Fitting a helical minibinder to an AbiEii/AbiGii family toxin

A surface that mixes greasy side chains, charged groups and exposed backbone poses an awkward chemical problem. A binder must displace water to cover it, and every polar group it buries gives up a partner. The target here, a nucleotidyl transferase of the AbiEii/AbiGii toxin family, presents such a surface where strands lie beside a helix and its adjoining loop. All the structures and binding effects described here come from computation, and none from measurement.

The target sequence: MPILPLHRKLRKKMHRIVAFAQDLMVLTLYEMFPTAIIHGGTCIWRCYGSNRFSEDLDIYLPTGAKGTKSMDRYIEELKRRDFQLGKFKVSTDTLFAKFTYRDVVVRLEAVFKETKRVVSREYEMIDGSFIAVYTPPPEELVREKVEAYRSRRKVRDLYDIYFLLNFIERKEDVIKDLTNLLEDFKYPVDSEELKTLIISGAVPRVEDMFKKVEIWVRRNI

The starting binder, 88 residues long: SIDEERLKEFARQNVKLALRNLARHRGDVVTPEEQKAIRKRILDAYKEYQKAVKAAGGDDEKITELTGALLKFVLGERAALPAKKDAQ

This is the structural model for those sequences.
Amino acid sequence: MPILPLHRKLRKKMHRIVAFAQDLMVLTLYEMFPTAIIHGGTCIWRCYGSNRFSEDLDIYLPTGAKGTKSMDRYIEELKRRDFQLGKFKVSTDTLFAKFTYRDVVVRLEAVFKETKRVVSREYEMIDGSFIAVYTPPPEELVREKVEAYRSRRKVRDLYDIYFLLNFIERKEDVIKDLTNLLEDFKYPVDSEELKTLIISGAVPRVEDMFKKVEIWVRRNI
Amino acid sequence: SIDEERLKEFARQNVKLALRNLARHRGDVVTPEEQKAIRKRILDAYKEYQKAVKAAGGDDEKITELTGALLKFVLGERAALPAKKDAQ
Repeated sequence: MPILPLHRKLRKKMHRIVAFAQDLMVLTLYEMFPTAIIHGGTCIWRCYGSNRFSEDLDIYLPTGAKGTKSMDRYIEELKRRDFQLGKFKVSTDTLFAKFTYRDVVVRLEAVFKETKRVVSREYEMIDGSFIAVYTPPPEELVREKVEAYRSRRKVRDLYDIYFLLNFIERKEDVIKDLTNLLEDFKYPVDSEELKTLIISGAVPRVEDMFKKVEIWVRRNI
Repeated sequence: SIDEERLKEFARQNVKLALRNLARHRGDVVTPEEQKAIRKRILDAYKEYQKAVKAAGGDDEKITELTGALLKFVLGERAALPAKKDAQ
């Protein structure tokens, strides 16, 4: 069964090191927090098989996880695995940690919240093997990305919305958000960045991504 | 929050994937004898997990701890293999 492992798809050495660091962070995460939820761009990349590189790790943790020994153990285990902790901030509902691993930076962003709908999905590791992780359902990922795009207008968020259209099963959960995105649409502030993020093959144009969302909405009204 | 049945299914999925991933290793990386030994250790750990979860009697905190311990073992076996090869 020939499956092209992720490390052969990633042509840049620094991207391979980031992806490997993410694997270590995710493996360690589930050792300490078996209820953790992976979301955001790296979820869409590694769990849904999108074609754009994502450098951060975004997670949800239960509200009771903040300030616990399990969090201290998570950080200490990453240090034992050659991560160096830099900037570290804990706010009311969030945690931010900047790690350096073999000269690359990987940022961990945790939100402490209770999440009602999760699914189990296979996370692709750099060697092409898989583990099971928790994610939000694709409809929730779409809603998160619509909110992010409307706030900061990054082309990666538009790409993620465009990619996830193929995974939507409950159109009623997202039709209002996608309609609002189209009605208030503003061009991304960083459209040229997408070509640096696409892992392989053709880079979709902003206009083509917008058109696909528009067609999807028209079909599902 | 996550309930007992969800955690048990999550544990089962990760054991299944660990066995699948192990089966795909080349013989020159992991010998057939090593694969058999690792497979047995994973299955034995899972059996002990299932017994311990039954004994926990629905205690969600204990089942969460047992699940984390199983995942530490099962995912730890996975973590060691790719780090030395792909980082160089």

The binder's first helix runs along the target strand from Ser129 to Tyr134. Its third helix covers Leu27 and Glu31 of the target helix and Pro34 in the following loop. Every substitution below is in the binder, and each variant is built on and compared with the reference, the best design up to that point. Substitutions carry forward only when a variant becomes the reference.

The computed result for leucine 17 to alanine with histidine 25 to leucine is much weaker binding. In the binder's first helix, Leu17 nestles against the target's Glu122, Phe130, Ile131 and Ala132. Alanine only grazes Glu122 and Phe130, and the binder shifts. Position 25 makes no lasting contact in either form, so the lost packing is the likelier cause.

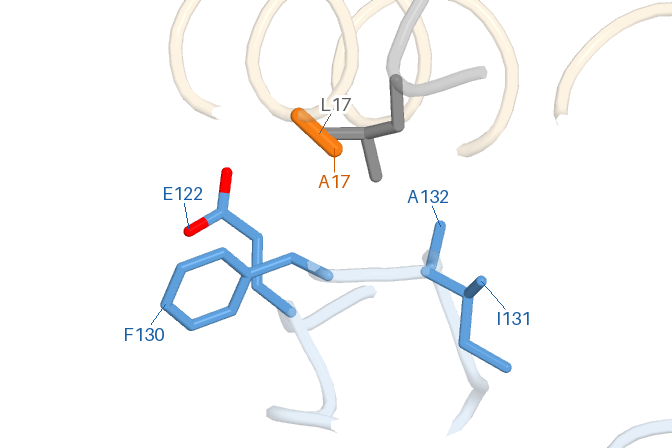
Leucine 17 to alanine, with the old side chain in gray, the new one in orange, and target Glu122, Phe130, Ile131 and Ala132 in blue. The close-ups each come from a single predicted structure, whose polar contacts are dashed; some don't hold up in repeat predictions, and the text doesn't count them.

The predicted affinity of the variant with phenylalanine 10 to tryptophan and arginine 20 to asparagine comes out far behind the reference. Binder Phe10 rests on target Tyr30, Ala132, Val133 and Tyr134, between helix and strand, while binder Arg20 forms a salt bridge with target Glu122. The variant cannot be placed reliably. The larger ring may not fit, and neutral asparagine cannot keep the charge pairing.

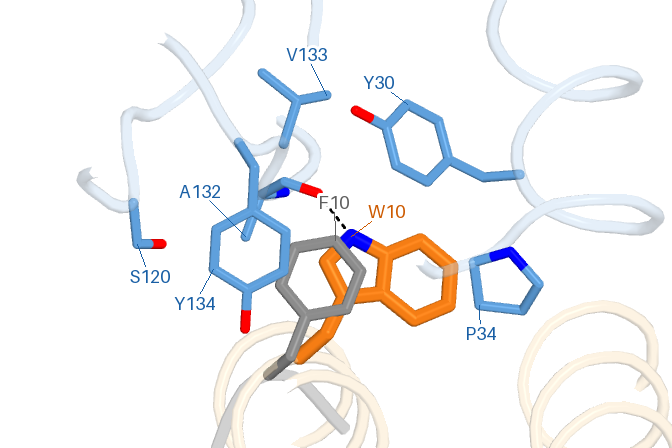
Phenylalanine 10 to tryptophan, near target Tyr30, Ala132, Val133 and Tyr134.

According to the prediction, leucine 7 to tyrosine with phenylalanine 10 to arginine binds far worse than the reference. Binder Leu7 lightly brushes target Pro34, Thr35 and Tyr134. No trustworthy arrangement emerges for the variant, but a charge among the nonpolar neighbors of Phe10 is plausibly costly, as is extra bulk at position 7.

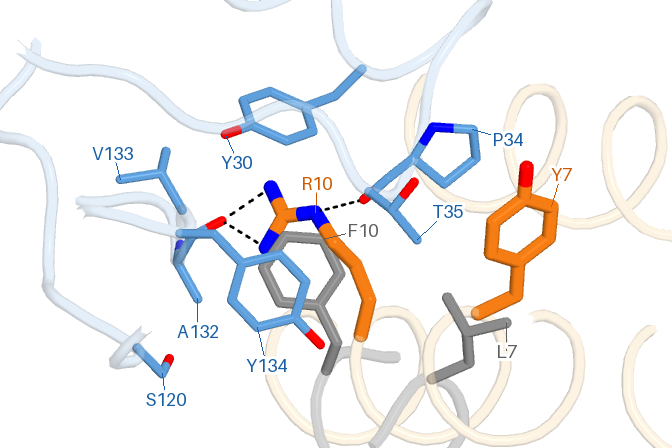
Phenylalanine 10 to arginine and leucine 7 to tyrosine, near target Tyr30, Pro34, Thr35 and Tyr134.

If the binder takes on leucine 17 to threonine and asparagine 21 to phenylalanine, the complex is expected to be less stable. Threonine only skims the target residues that leucine presses against. Phenylalanine keeps the contact of binder Asn21 with target Ser129 but loses its hydrogen bond to the backbone of target Phe130. Binder Arg78 picks up a bond to that backbone and a contact with target Ile131, apparently too little to compensate.

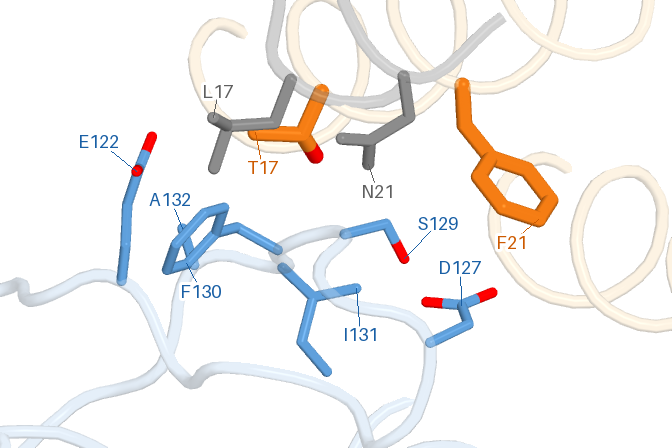
Leucine 17 to threonine and asparagine 21 to phenylalanine, near target Glu122, Ser129, Phe130 and Ile131.

For leucine 7 to tyrosine with asparagine 14 to serine, the computation gives much weaker binding. Binder Asn14 lies against target Ala132 and hydrogen bonds to its backbone, which the shorter serine may not reach. The variant's position is uncertain, however, and the tyrosine could also be responsible.

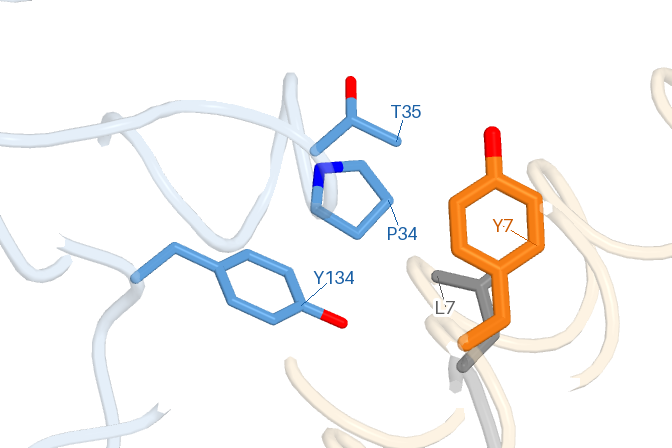
Leucine 7 to tyrosine, beside target Pro34, Thr35 and Tyr134.

With asparagine 14 to phenylalanine and arginine 78 to methionine, the modelled affinity falls far behind the reference. In the binder's third helix, Arg78 pairs with target Asp127 and hydrogen bonds to target Ser129. There is no dependable structure for this variant, but neither nonpolar replacement can reproduce the polar bonds of the side chain it replaces.

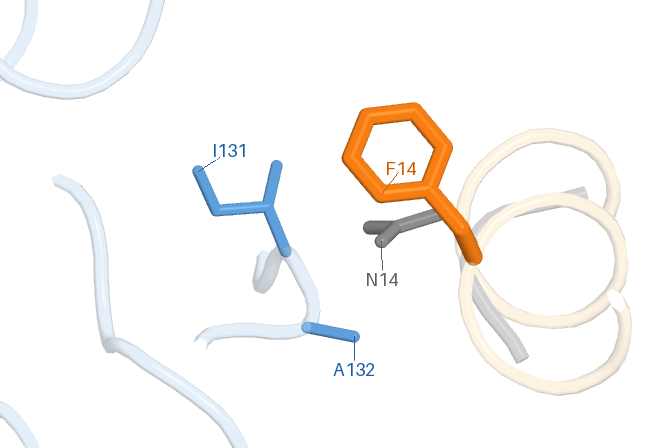
Asparagine 14 to phenylalanine, beside target Ile131 and Ala132.

The prediction has leucine 17 to isoleucine with glycine 68 to methionine binding far worse than the reference. Isoleucine keeps the same target partners as leucine. Binder Gly68 sits just within reach of target Tyr30, Glu31 and Pro34, whereas methionine presses on target Met32 and Pro34. Elsewhere, binder Arg6 loses its packing against target Tyr134. These contacts do not explain so large a drop.

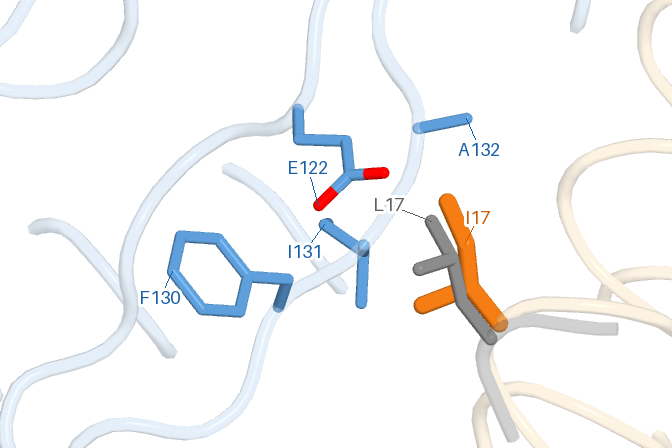
Leucine 17 to isoleucine, among target Glu122, Phe130, Ile131 and Ala132.

Given leucine 71 to tryptophan and proline 82 to glutamine, the complex is predicted to be more stable. Binder Leu71 leans on target Pro34, while tryptophan spreads across target Leu27, Tyr30, Glu31 and Ile131 and hydrogen bonds to the Leu27 backbone. The binder shifts, and its Arg6 gains bonds to the backbone of target Thr115 and Lys116. Binder Phe10 trades target Ala132 and Val133 for Pro34, and binder Gln13 loses its bond to target Ser120. Position 82 has no steady partner, so the broad ring probably drives the gain. This variant, with both substitutions, becomes the reference.

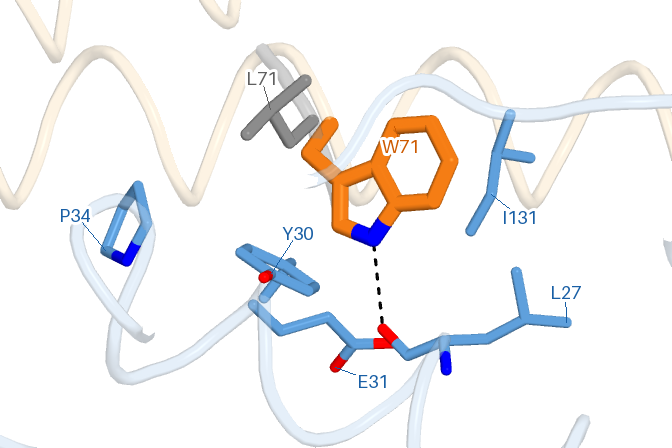
Leucine 71 to tryptophan, among target Leu27, Tyr30, Glu31, Pro34 and Ile131.

Arginine 20 to asparagine with threonine 67 to isoleucine gives much weaker computed binding. Isoleucine sits against target Pro34 as threonine does, but binder Asn20 finds nothing to replace the salt bridge with target Glu122. The new backbone bonds of binder Arg6 also disappear. The missing charge pair is the natural suspect, though it is not tested alone.

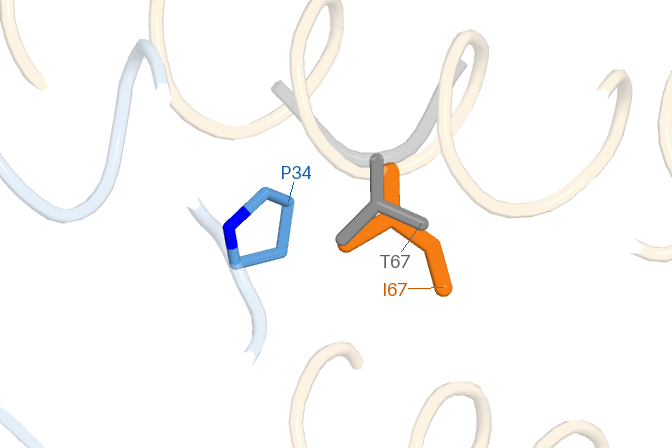
Threonine 67 to isoleucine, beside target Pro34.

Set against the reference, the predicted affinity for phenylalanine 10 to glutamate with glycine 68 to arginine comes out far behind. Both original residues face target Tyr30 and Pro34, and the variant has no convincing docked arrangement. Stripping water from charged groups beside those rings is probably expensive, and arginine may also lack room.

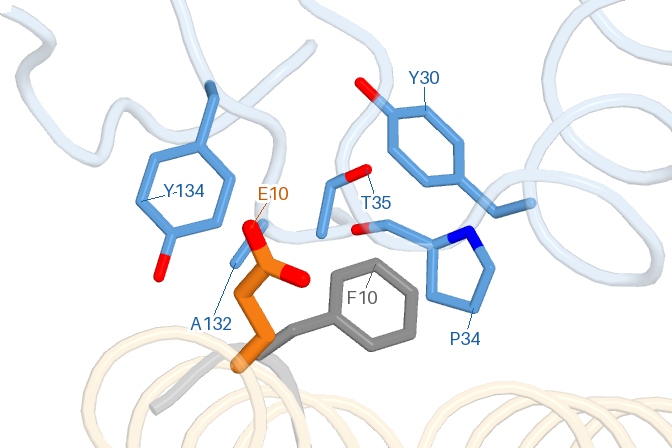
Phenylalanine 10 to glutamate, with the variant overlaid on the earlier design's position, near target Tyr30, Pro34 and Tyr134.

By the prediction, glutamate 9 to valine with tryptophan 71 to isoleucine binds far worse than the reference. Binder Glu9 has only a glancing contact with target Tyr134 to lose. Isoleucine, however, keeps just Tyr30 from the tryptophan's target partners and cannot make its hydrogen bond. That suggests the patch between the target's helix and strand needs fuller cover.

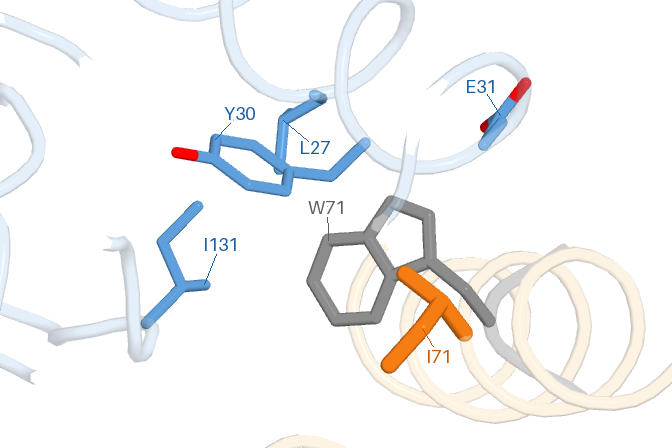
Tryptophan 71 to isoleucine, near target Leu27, Tyr30, Glu31 and Ile131.

Should the binder acquire phenylalanine 10 to isoleucine and arginine 26 to tyrosine, the complex is expected to be more stable. Isoleucine holds on to target Tyr30, Pro34 and Tyr134 and also reaches Ala132 and Val133, so a compact nonpolar group may fit this junction better than a ring. Binder Tyr26 grazes target Asp127, where arginine has no steady contact, and binder His25 settles against target Asp127 and Ser129. Either substitution could contribute, and both pass into the new reference.

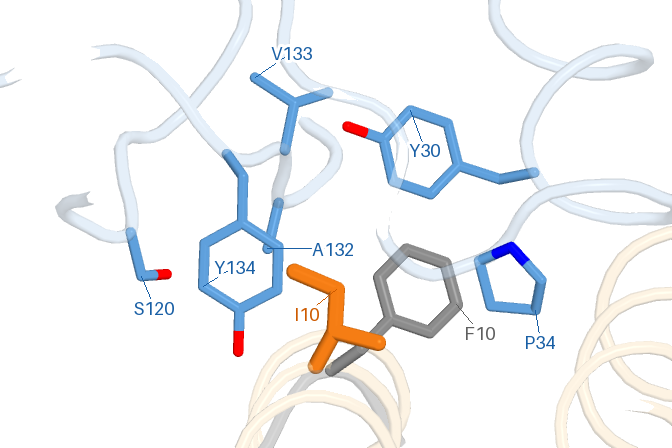
Phenylalanine 10 to isoleucine, among target Tyr30, Pro34, Ala132, Val133 and Tyr134.

Computed binding for glutamine 13 to leucine with glycine 68 to alanine is essentially unaltered. Leucine firms up a faint contact with target Ala132, and alanine touches the target as lightly as glycine does. Binder Ile10 meanwhile loses its packing against target Tyr30 and Pro34, so gain and loss may cancel. The reference stays.

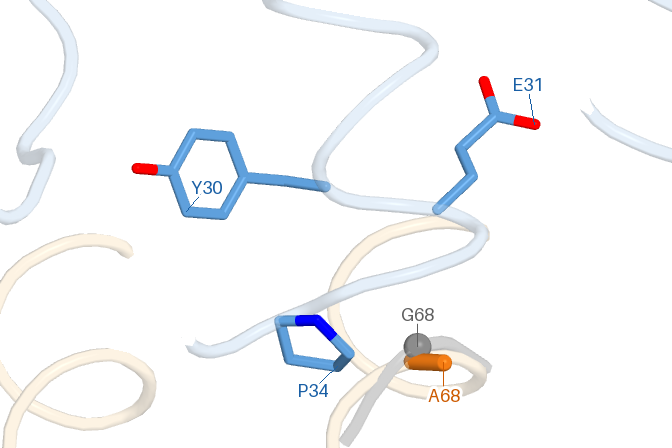
Glycine 68 to alanine, facing target Tyr30, Glu31 and Pro34.

The modelled affinity for glutamate 9 to serine with glycine 68 to leucine lands far behind the reference. Serine brushes target Tyr134 much as glutamate does. Leucine gains close contact with target Glu31 and Pro34, but binder Ile10 and Thr67 both lose that proline, and binder Trp71 loses its hydrogen bond. A large side chain at 68 seems to act as a wedge, which would also fit the methionine and arginine variants.

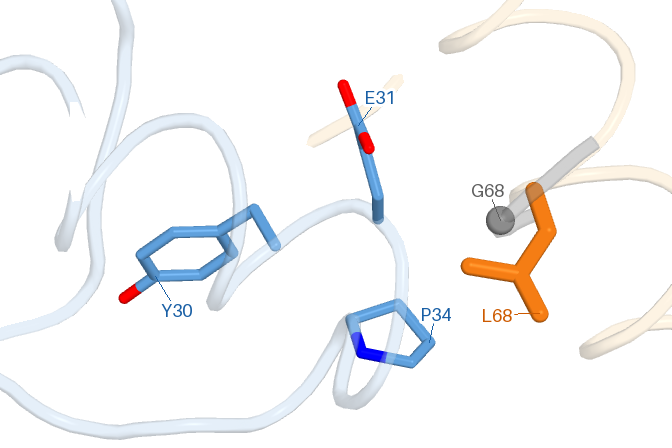
Glycine 68 to leucine, facing target Tyr30, Glu31 and Pro34.

According to the prediction, arginine 6 to isoleucine with histidine 25 to threonine binds far worse than the reference. Binder Arg6 bonds to the backbone of target Thr115 and Lys116 and lies along Val118 and Tyr134, while binder His25 meets target Asp127 and Ser129. The variant cannot be positioned with confidence, but shorter side chains may loosen both ends of the first helix.

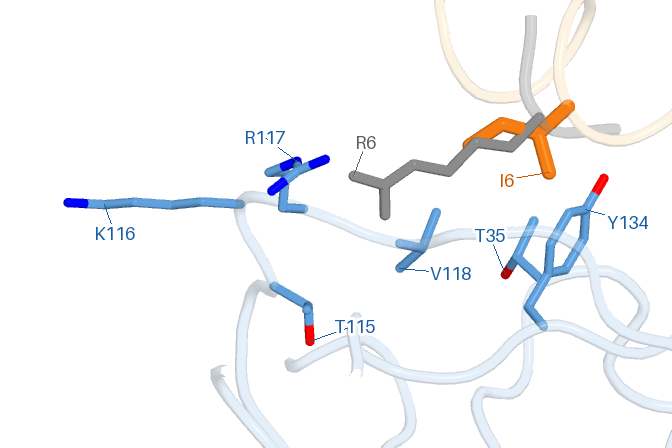
Arginine 6 to isoleucine, near target Thr115, Lys116, Val118 and Tyr134.

With tryptophan 71 to leucine and leucine 75 to phenylalanine, the complex is predicted to be more stable. Binder position 71 gives up its hydrogen bond and keeps only target Tyr30. One helical turn along, where leucine meets target Leu27 and Glu31, phenylalanine covers these plus Tyr30 and Ile131, apparently taking over the tryptophan's role. Binder His25 exchanges packing against target Asp127 for a bond to its backbone, and binder Tyr26 and Gln82 reach target Ser129 and Asp127 respectively. Both substitutions are kept.

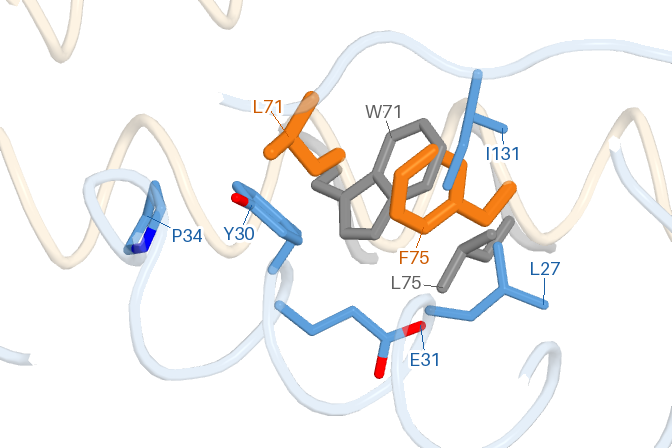
Tryptophan 71 to leucine and leucine 75 to phenylalanine, among target Leu27, Tyr30, Glu31, Pro34 and Ile131.

That variant is the best overall, with far better predicted binding than the start. It differs by phenylalanine 10 to isoleucine, arginine 26 to tyrosine, leucine 75 to phenylalanine and proline 82 to glutamine.

The final sequence: SIDEERLKEIARQNVKLALRNLARHYGDVVTPEEQKAIRKRILDAYKEYQKAVKAAGGDDEKITELTGALLKFVFGERAALQAKKDAQ

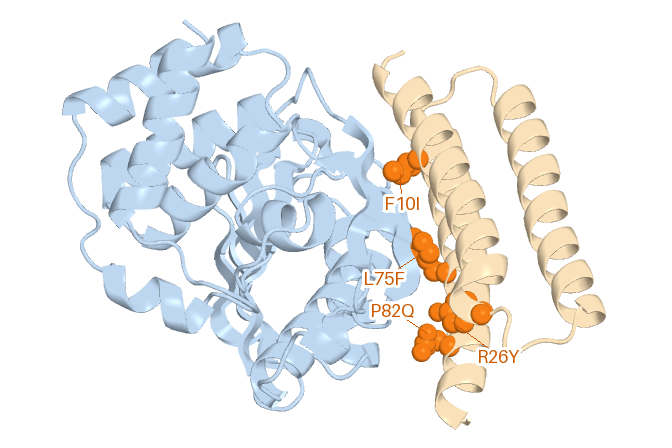
The whole final complex, with the target in pale blue, the binder in pale orange, and side chains that differ from the start as orange spheres.

Because the substitutions come in pairs, the needs of single positions remain inferences. The predictions favor a nonpolar center on the binder: a compact isoleucine at 10, leucine at 17, and an aromatic ring from 71 or 75 over target Leu27, Tyr30, Glu31 and Ile131. Around it they favor polar side chains with specific partners. Binder Arg6, Asn14, Asn21 and His25 bond to the target's backbone, while binder Arg20 and Arg78 pair with target Glu122 and Asp127. They disfavor removing those polar groups, placing a charge or tryptophan at 10, shortening the side chain at 17, and putting a bulky residue at 68, where glycine or alanine appears to leave the two proteins room to meet.